Researcher: The target is a sigma-54 factor interaction domain-containing protein from Halobacillus sp. BBL2006: MEDLLSLTQSFIDKYNDLFQMNVKVINEDAMHLLQQHTWPGNVRELEHTIEGTMNLITNEEFISIDNLPARLRKMYPDHQPLLEKGSKDGSPRTLKEKMSDMEKFYIQQTLKENNHNVSRTAKILGISRQSLQYRLRKYDL

The starting binder is an antibody Fv: VH: QVQLQQSGADLVRPGASVKLSCTASGFNIRKYYIHWVKQRPEQGLEWIGRILPIIGDFKYAPKFQDKATLTADTSSNTAYLQLSSLTSEDTAVYYCGRGLYDNSWGQGTTLTVSS VL: DIVMTQSQKLMSTSVGDRVSITCKASQIVSLYLAWYQQKPGQSPKPLIYLAKRRQTGVPDRFTGSGSGTDFTLTINNVQSDDLADYFCLQFYNYIWTFGAGTKLELK

This is the structural model for those sequences.
Amino acid sequence: MEDLLSLTQSFIDKYNDLFQMNVKVINEDAMHLLQQHTWPGNVRELEHTIEGTMNLITNEEFISIDNLPARLRKMYPDHQPLLEKGSKDGSPRTLKEKMSDMEKFYIQQTLKENNHNVSRTAKILGISRQSLQYRLRKYDL
Amino acid sequence: QVQLQQSGADLVRPGASVKLSCTASGFNIRKYYIHWVKQRPEQGLEWIGRILPIIGDFKYAPKFQDKATLTADTSSNTAYLQLSSLTSEDTAVYYCGRGLYDNSWGQGTTLTVSS
Amino acid sequence: DIVMTQSQKLMSTSVGDRVSITCKASQIVSLYLAWYQQKPGQSPKPLIYLAKRRQTGVPDRFTGSGSGTDFTLTINNVQSDDLADYFCLQFYNYIWTFGAGTKLELK
Repeated sequence: MEDLLSLTQSFIDKYNDLFQMNVKVINEDAMHLLQQHTWPGNVRELEHTIEGTMNLITNEEFISIDNLPARLRKMYPDHQPLLEKGSKDGSPRTLKEKMSDMEKFYIQQTLKENNHNVSRTAKILGISRQSLQYRLRKYDL
Repeated sequence: QVQLQQSGADLVRPGASVKLSCTASGFNIRKYYIHWVKQRPEQGLEWIGRILPIIGDFKYAPKFQDKATLTADTSSNTAYLQLSSLTSEDTAVYYCGRGLYDNSWGQGTTLTVSS
Repeated sequence: DIVMTQSQKLMSTSVGDRVSITCKASQIVSLYLAWYQQKPGQSPKPLIYLAKRRQTGVPDRFTGSGSGTDFTLTINNVQSDDLADYFCLQFYNYIWTFGAGTKLELK
């Protein structure tokens, strides 16, 4: 596949001409999201996405993450824990269960975003490396 | 108008911690990478790290992973850089910048760590 | 880690000249390259993004070229106001690395 940034920019240029718009560039946040999506061999999907995005923006000079289709935004985890639907046995979730689920989620996400570097992850989460290692064992991560 | 206003100059003792602020107007910091950069006197620019609050994406340069902590308060539209265990090597100007491939940089904050 | 090399630390020039400032990446960074101008006591000012595109308000005598690993900022018809430090920035994978800078001064 061609370089994703080059392809994206060329489609922006194309639809600027076709729609008589002046979108300068895709923002880092939006480009980061596009890079998380698997586009290999699917240049047409990318073009459709950019065309659809530009058809919906009005006076913006940049494509940001908020301009991208919701299906692509779903690839980024919601950074606020969702309301629990219930515990495994159907009863309301306890505070301890809610806190554990939130803790596991933030640890997993922070590890993923930092290439699984334990020291850096612990620093970001505001806990010691030893405390993080304990939690990694606790949650079987 | 897009603007990043940084906190004023600070003088601190070695071993202390400091928290530098970067307040945005004209845009919502929640939606953008905010980058932090260090420049020591008569030296080049060093990238410290970035934060994207909407998705909780944080990244630090390896040199700064144990020195710096990036946070954001979207209610006050402000990004923060906390530096710990300060030494004379932390004396520098610190810039914040918006990661939009554009020109939205703050004016810089001068930090002096005196022994 | 990607290293950005600006081999020219200092360049002397005259008003009206054409100068070329080079920047080399240790790995392919594609079009993820920008050029910045910085004057004493000021924040860096962006000139070029995506290797070749001028920022709004930047005169057309500033041009960027190159892709991959070898990049050039060309200043045609140098003006006295162009005397500054010039830095390249790579932002592949949203990790920023700056070149050490090239100072442009008047002969």

Where does it sit?

Modeller: The site includes the target's helical Leu5, Gln9, Asp13, Glu28 and His32, and loops around Val25 and Tyr76. Antibody residues carry H: or L: for heavy or light, numbered sequentially along each chain; target residues have no prefix. All structures and binding outcomes here are computed predictions, not measurements.

Researcher: Is L:Y32K + L:R53L likely to harm binding?

Modeller: Yes, it is predicted to be harmful. L:Tyr32 rests on Leu5 and hydrogen-bonds to Gln35, while L:Arg53 lies against Gln9 and forms a salt bridge with Asp13. The mutant cannot be placed reliably. Leucine cannot make that bridge, but either substitution could be responsible.

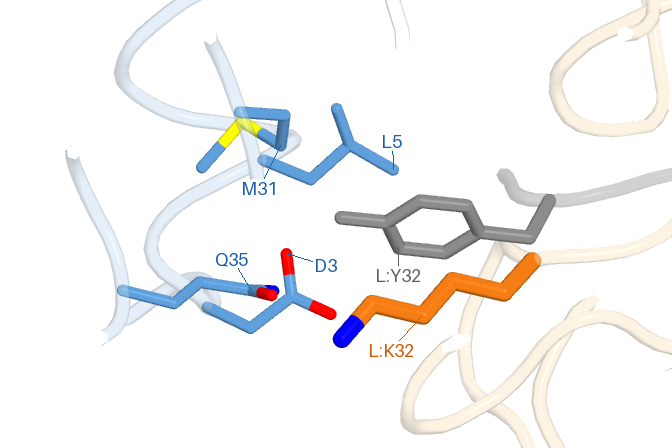
L:Y32K is shown near Leu5 and Gln35, with the old side chain gray, the new one orange and target residues blue. Only one of the repeated predictions is pictured each time, with dashes for its possible hydrogen bonds; the text goes by what most predictions agree on, which may be fewer bonds.

Researcher: Could H:Y101P + L:Y94S cost the binder some grip?

Modeller: Yes, the predicted grip loosens. H:Tyr101 lies along Val25 through Glu28, and L:Tyr94 covers Glu28, Met31 and His32. No dependable pose emerges, perhaps because proline and serine offer much less packing surface.

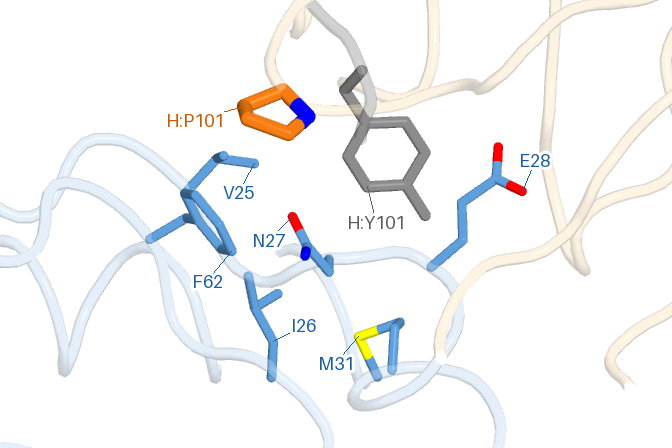
H:Y101P is shown beside Val25, Asn27 and Glu28.

Researcher: Does H:F58N + L:Y49R make a better binder?

Modeller: No, a worse one is predicted. H:Phe58 has no steady target contact, while the framework residue L:Tyr49 leans on Val25. A charged arginine may suit that hydrophobic neighbour poorly, though the mutant's placement is uncertain.

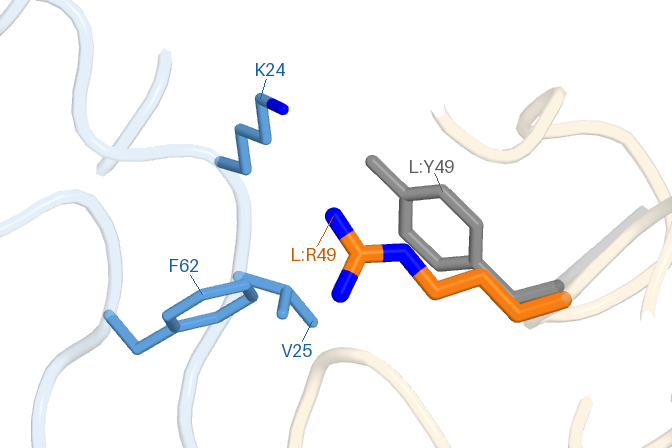
L:Y49R is laid onto the earlier pose near Lys24, Val25 and Phe62.

Researcher: Would swapping the best design so far for H:D57E + H:Y101F improve our hit?

Modeller: No, it is computed to be a lateral change, so the starting design stays. Either acid at H:57 only grazes His32. Phenylalanine at H:101 keeps Val25 but gives up Ile26, Asn27 and Glu28, the pose shifts, and L:Tyr32 loses its bond to Gln35. The contacts do not explain why these losses are tolerated.

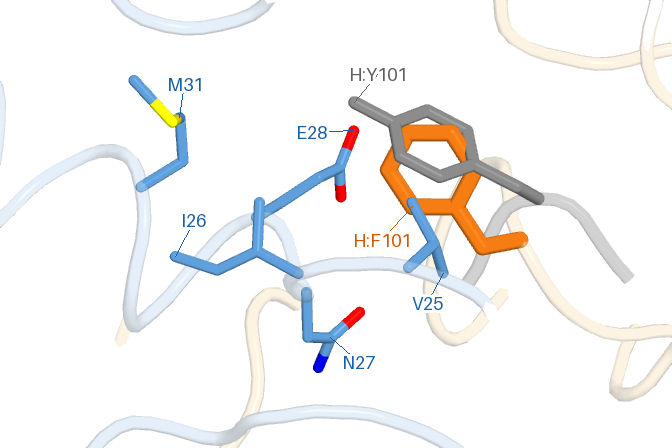
H:Y101F is shown with Val25, Ile26, Asn27 and Glu28.

Researcher: Is H:Y33I + L:Y94E likely to hurt binding?

Modeller: No, a large benefit is predicted, and it becomes the best design so far. In CDR-H1, H:Tyr33 contacts Glu28 and Asp29 and hydrogen-bonds to His32; isoleucine keeps only Glu28. In CDR-L3, glutamate gives up the tyrosine's packing against Glu28 and Met31, but stays against His32 and hydrogen-bonds to it, a natural pairing for a carboxylate.

The pose shifts, bringing H:Leu52 against His32 and the H:Leu100 backbone into a hydrogen bond with Glu28, while L:Tyr32 loses its bond to Gln35. Removing bulky rings may let the antibody settle around this helix, but neither substitution can be credited alone.

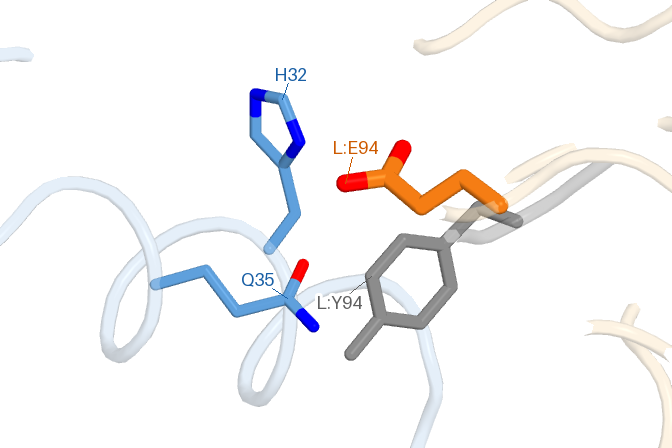
L:Y94E is shown near His32 and Gln35, with the old binder laid onto the new pose.

Researcher: Could H:F58W + L:L50Y weaken this design's hold?

Modeller: Yes, the modelled hold weakens sharply. H:Phe58 now touches Pro92, and L:Leu50 nestles among Leu5, Gln9 and Val25. Both replacements are larger, so crowding is plausible, but there is no trustworthy pose to confirm it.

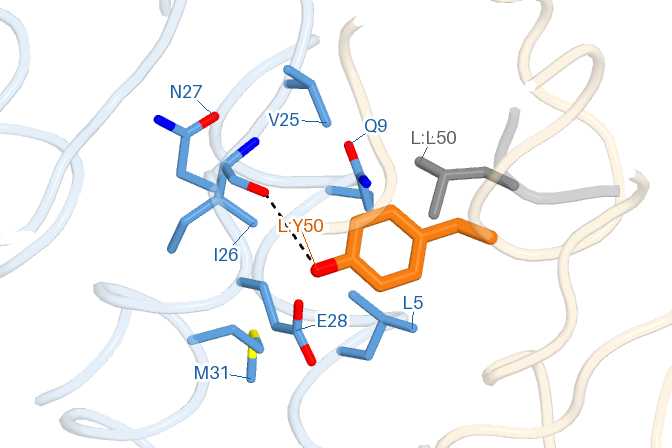
L:L50Y is shown among Leu5, Gln9 and Val25.

Researcher: Does H:I55L + H:Y101D make it a better binder?

Modeller: No, a far worse one, by prediction. H:Ile55 rests against Tyr76, and H:Tyr101 now meets Val25, Asn27 and Phe62. The mutant's contacts are unresolved. Aspartate would put a charge on a largely hydrophobic patch, although the altered branching at H:55 could also matter.

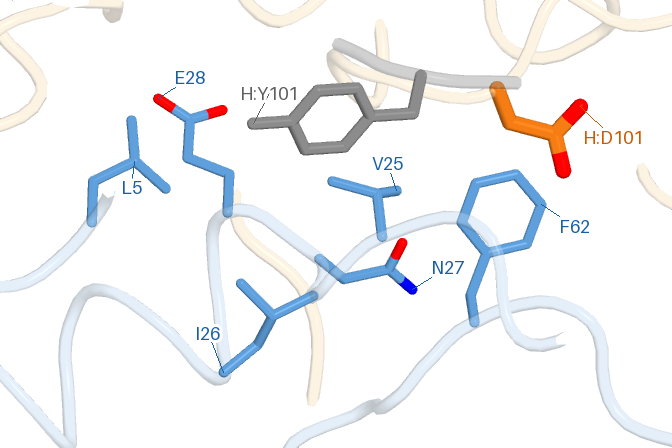
H:Y101D is shown with Val25, Asn27 and Phe62.

Researcher: Would moving to H:I54L + H:I55K improve our hit?

Modeller: Yes, an improvement is predicted, and both substitutions carry forward. In CDR-H2, H:Ile54 only skims the target, whereas leucine packs against Ile65 and Asp78 and makes a backbone-to-backbone hydrogen bond with His79. Lysine at H:55 trades packing against Tyr76 for a hydrogen bond to its backbone and a salt bridge with Asp78. The pose adjusts, and H:Asp57 settles against His32. Better shape and complementary charge may both contribute.

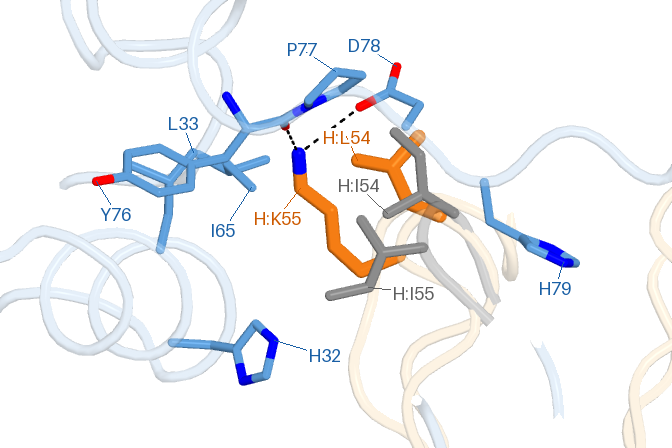
H:I54L + H:I55K is shown near Ile65, Tyr76, Asp78 and His79, with the old binder laid onto the new pose.

Researcher: Is H:D57Y + L:R53K likely to be harmful?

Modeller: Yes, the expected harm is large. H:Asp57 adjoins His32, and L:Arg53 still engages Gln9 and Asp13. Tyrosine may be too bulky, and lysine keeps arginine's charge without its reach or hydrogen-bonding geometry. With no reliable pose, both explanations remain guesses.

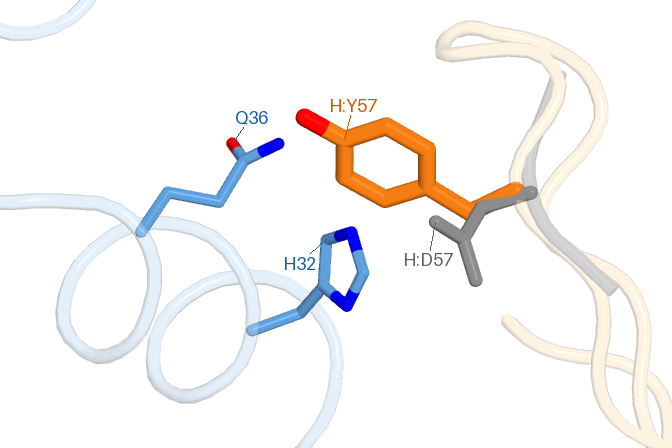
H:D57Y is laid onto the earlier pose beside His32 and Gln36.

Researcher: Could H:L54Y + H:G99E cost some grip?

Modeller: Yes, the computed grip loosens greatly. H:Leu54 fits against Ile65 and Asp78, and H:Gly99 brushes Glu28. The mutant finds no convincing arrangement. Glutamate could crowd and repel Glu28, while tyrosine might overfill leucine's place.

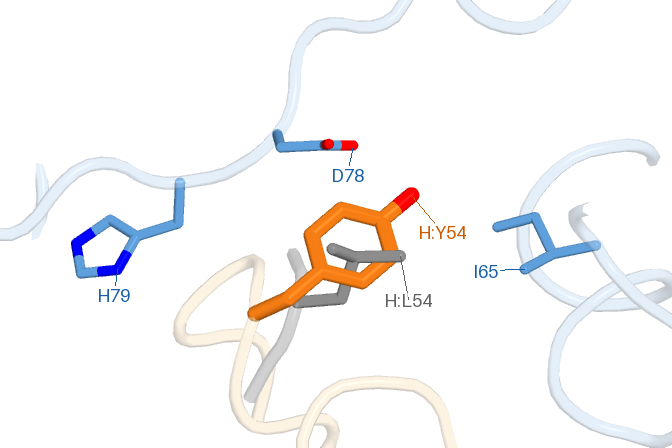
H:L54Y is laid onto the earlier pose near Ile65, Asp78 and His79.

Researcher: Does H:Y101W + L:Y49S give a better binder?

Modeller: No, a much worse one is expected. Both tyrosines touch Val25, and H:Tyr101 also reaches Asn27 and Phe62. Enlarging one ring and removing the other may spoil their shared packing, though where the mutant sits is unclear.

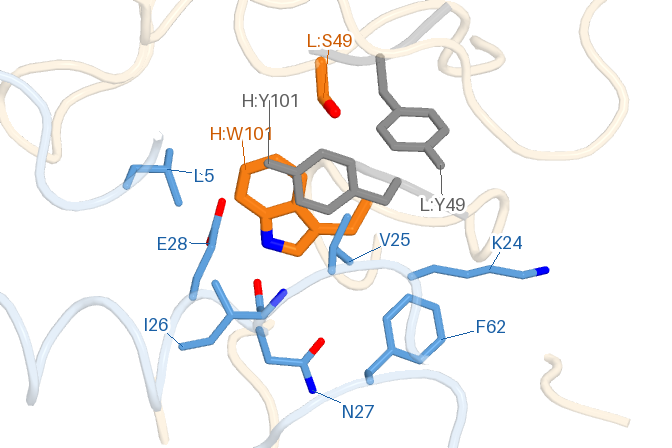
H:Y101W + L:Y49S is shown around Val25, Asn27 and Phe62.

Researcher: Would replacing the best design so far with H:R30T + H:Y101P improve our hit?

Modeller: No, it is a large predicted setback. H:Arg30 makes only glancing contact with Asp78 and His79, while H:Tyr101 covers the Val25 patch. Proline removes the aromatic ring and constrains the backbone, making it a plausible cause, but it again comes with another substitution and no credible pose.

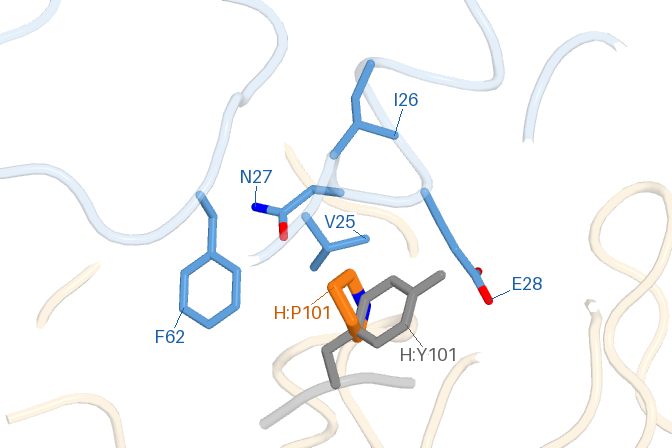
H:Y101P is shown against Val25, Asn27 and Phe62.

Researcher: Is H:L54R + H:Y101L likely to damage binding?

Modeller: Yes, severe damage is predicted. The antibody adopts a different pose. Arginine at H:54 loses leucine's contacts with Ile65, Asp78 and His79 and scarcely reaches Thr58. Leucine at H:101 meets Asn22 and Lys24 instead of Val25, Asn27 and Phe62. These new contacts apparently cannot replace the old ones.

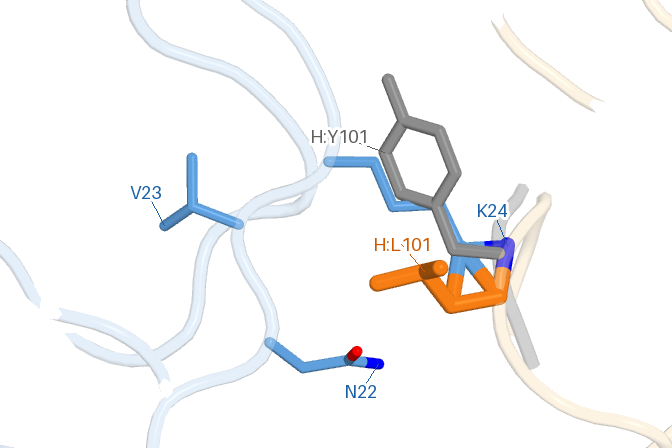
H:Y101L is shown near Asn22 and Lys24, with the old binder laid onto the new pose.

Researcher: Could H:N103D + L:Y32N loosen the binder's grip?

Modeller: No, the predicted grip tightens, and both substitutions are kept. In CDR-L1, L:Tyr32 by now lies against Asp3 and Leu5; asparagine instead hydrogen-bonds to Asp3, for which its amide is a suitable donor. Neither residue at H:103 contacts the target steadily. That suggests the light-chain change matters, but an indirect effect through CDR-H3 remains possible.

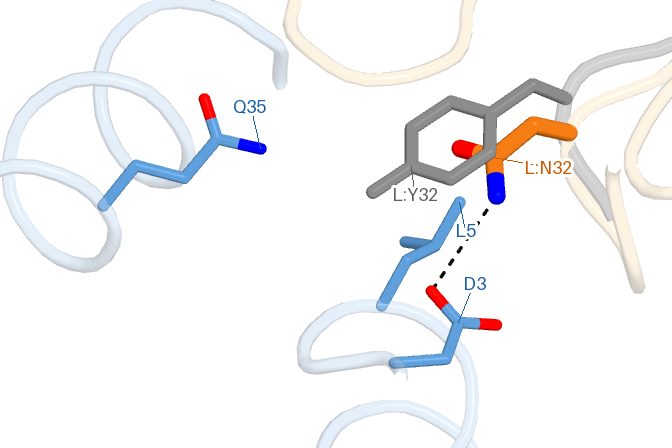
L:Y32N is shown with Asp3, Leu5 and Gln35.

Researcher: Which design is best overall?

Modeller: The one carrying H:Y33I + H:I54L + H:I55K + H:N103D + L:Y32N + L:Y94E: VH: QVQLQQSGADLVRPGASVKLSCTASGFNIRKYIIHWVKQRPEQGLEWIGRILPLKGDFKYAPKFQDKATLTADTSSNTAYLQLSSLTSEDTAVYYCGRGLYDDSWGQGTTLTVSS VL: DIVMTQSQKLMSTSVGDRVSITCKASQIVSLNLAWYQQKPGQSPKPLIYLAKRRQTGVPDRFTGSGSGTDFTLTINNVQSDDLADYFCLQFYNEIWTFGAGTKLELK

It is predicted to bind far better than the start, with moderate confidence in its interface.

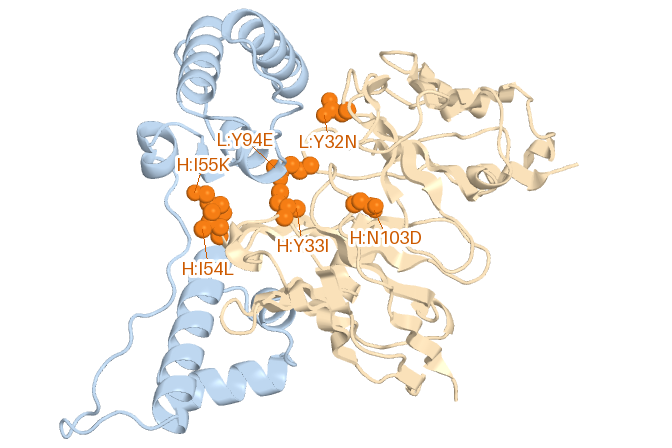
The final complex is shown with the target pale blue, the binder pale orange and side chains that differ from the start as orange spheres.

Researcher: What does this target want from a binder?

Modeller: Around Glu28 and His32, the predictions favor aliphatic packing from H:Ile33 and H:Leu52, with hydrogen bonds from H:His35, L:Glu94 and the H:Leu100 backbone. They favor leucine at H:54 against Ile65, and a small hydrogen-bond donor at L:32 facing Asp3. Other target acids take positive partners: H:Lys55 for Asp78, H:Lys31 for Asp66 and L:Arg53 for Asp13. Around Val25, they favor keeping L:Tyr49, L:Leu50 and tyrosine at H:101, where phenylalanine appears tolerated in the starting design.

They disfavor proline, aspartate, leucine or tryptophan at H:101, bulkier residues at L:50, H:54, H:57 and H:99, and replacing L:Tyr49 or L:Arg53. Because the substitutions all come in pairs, each single-position preference remains an inference.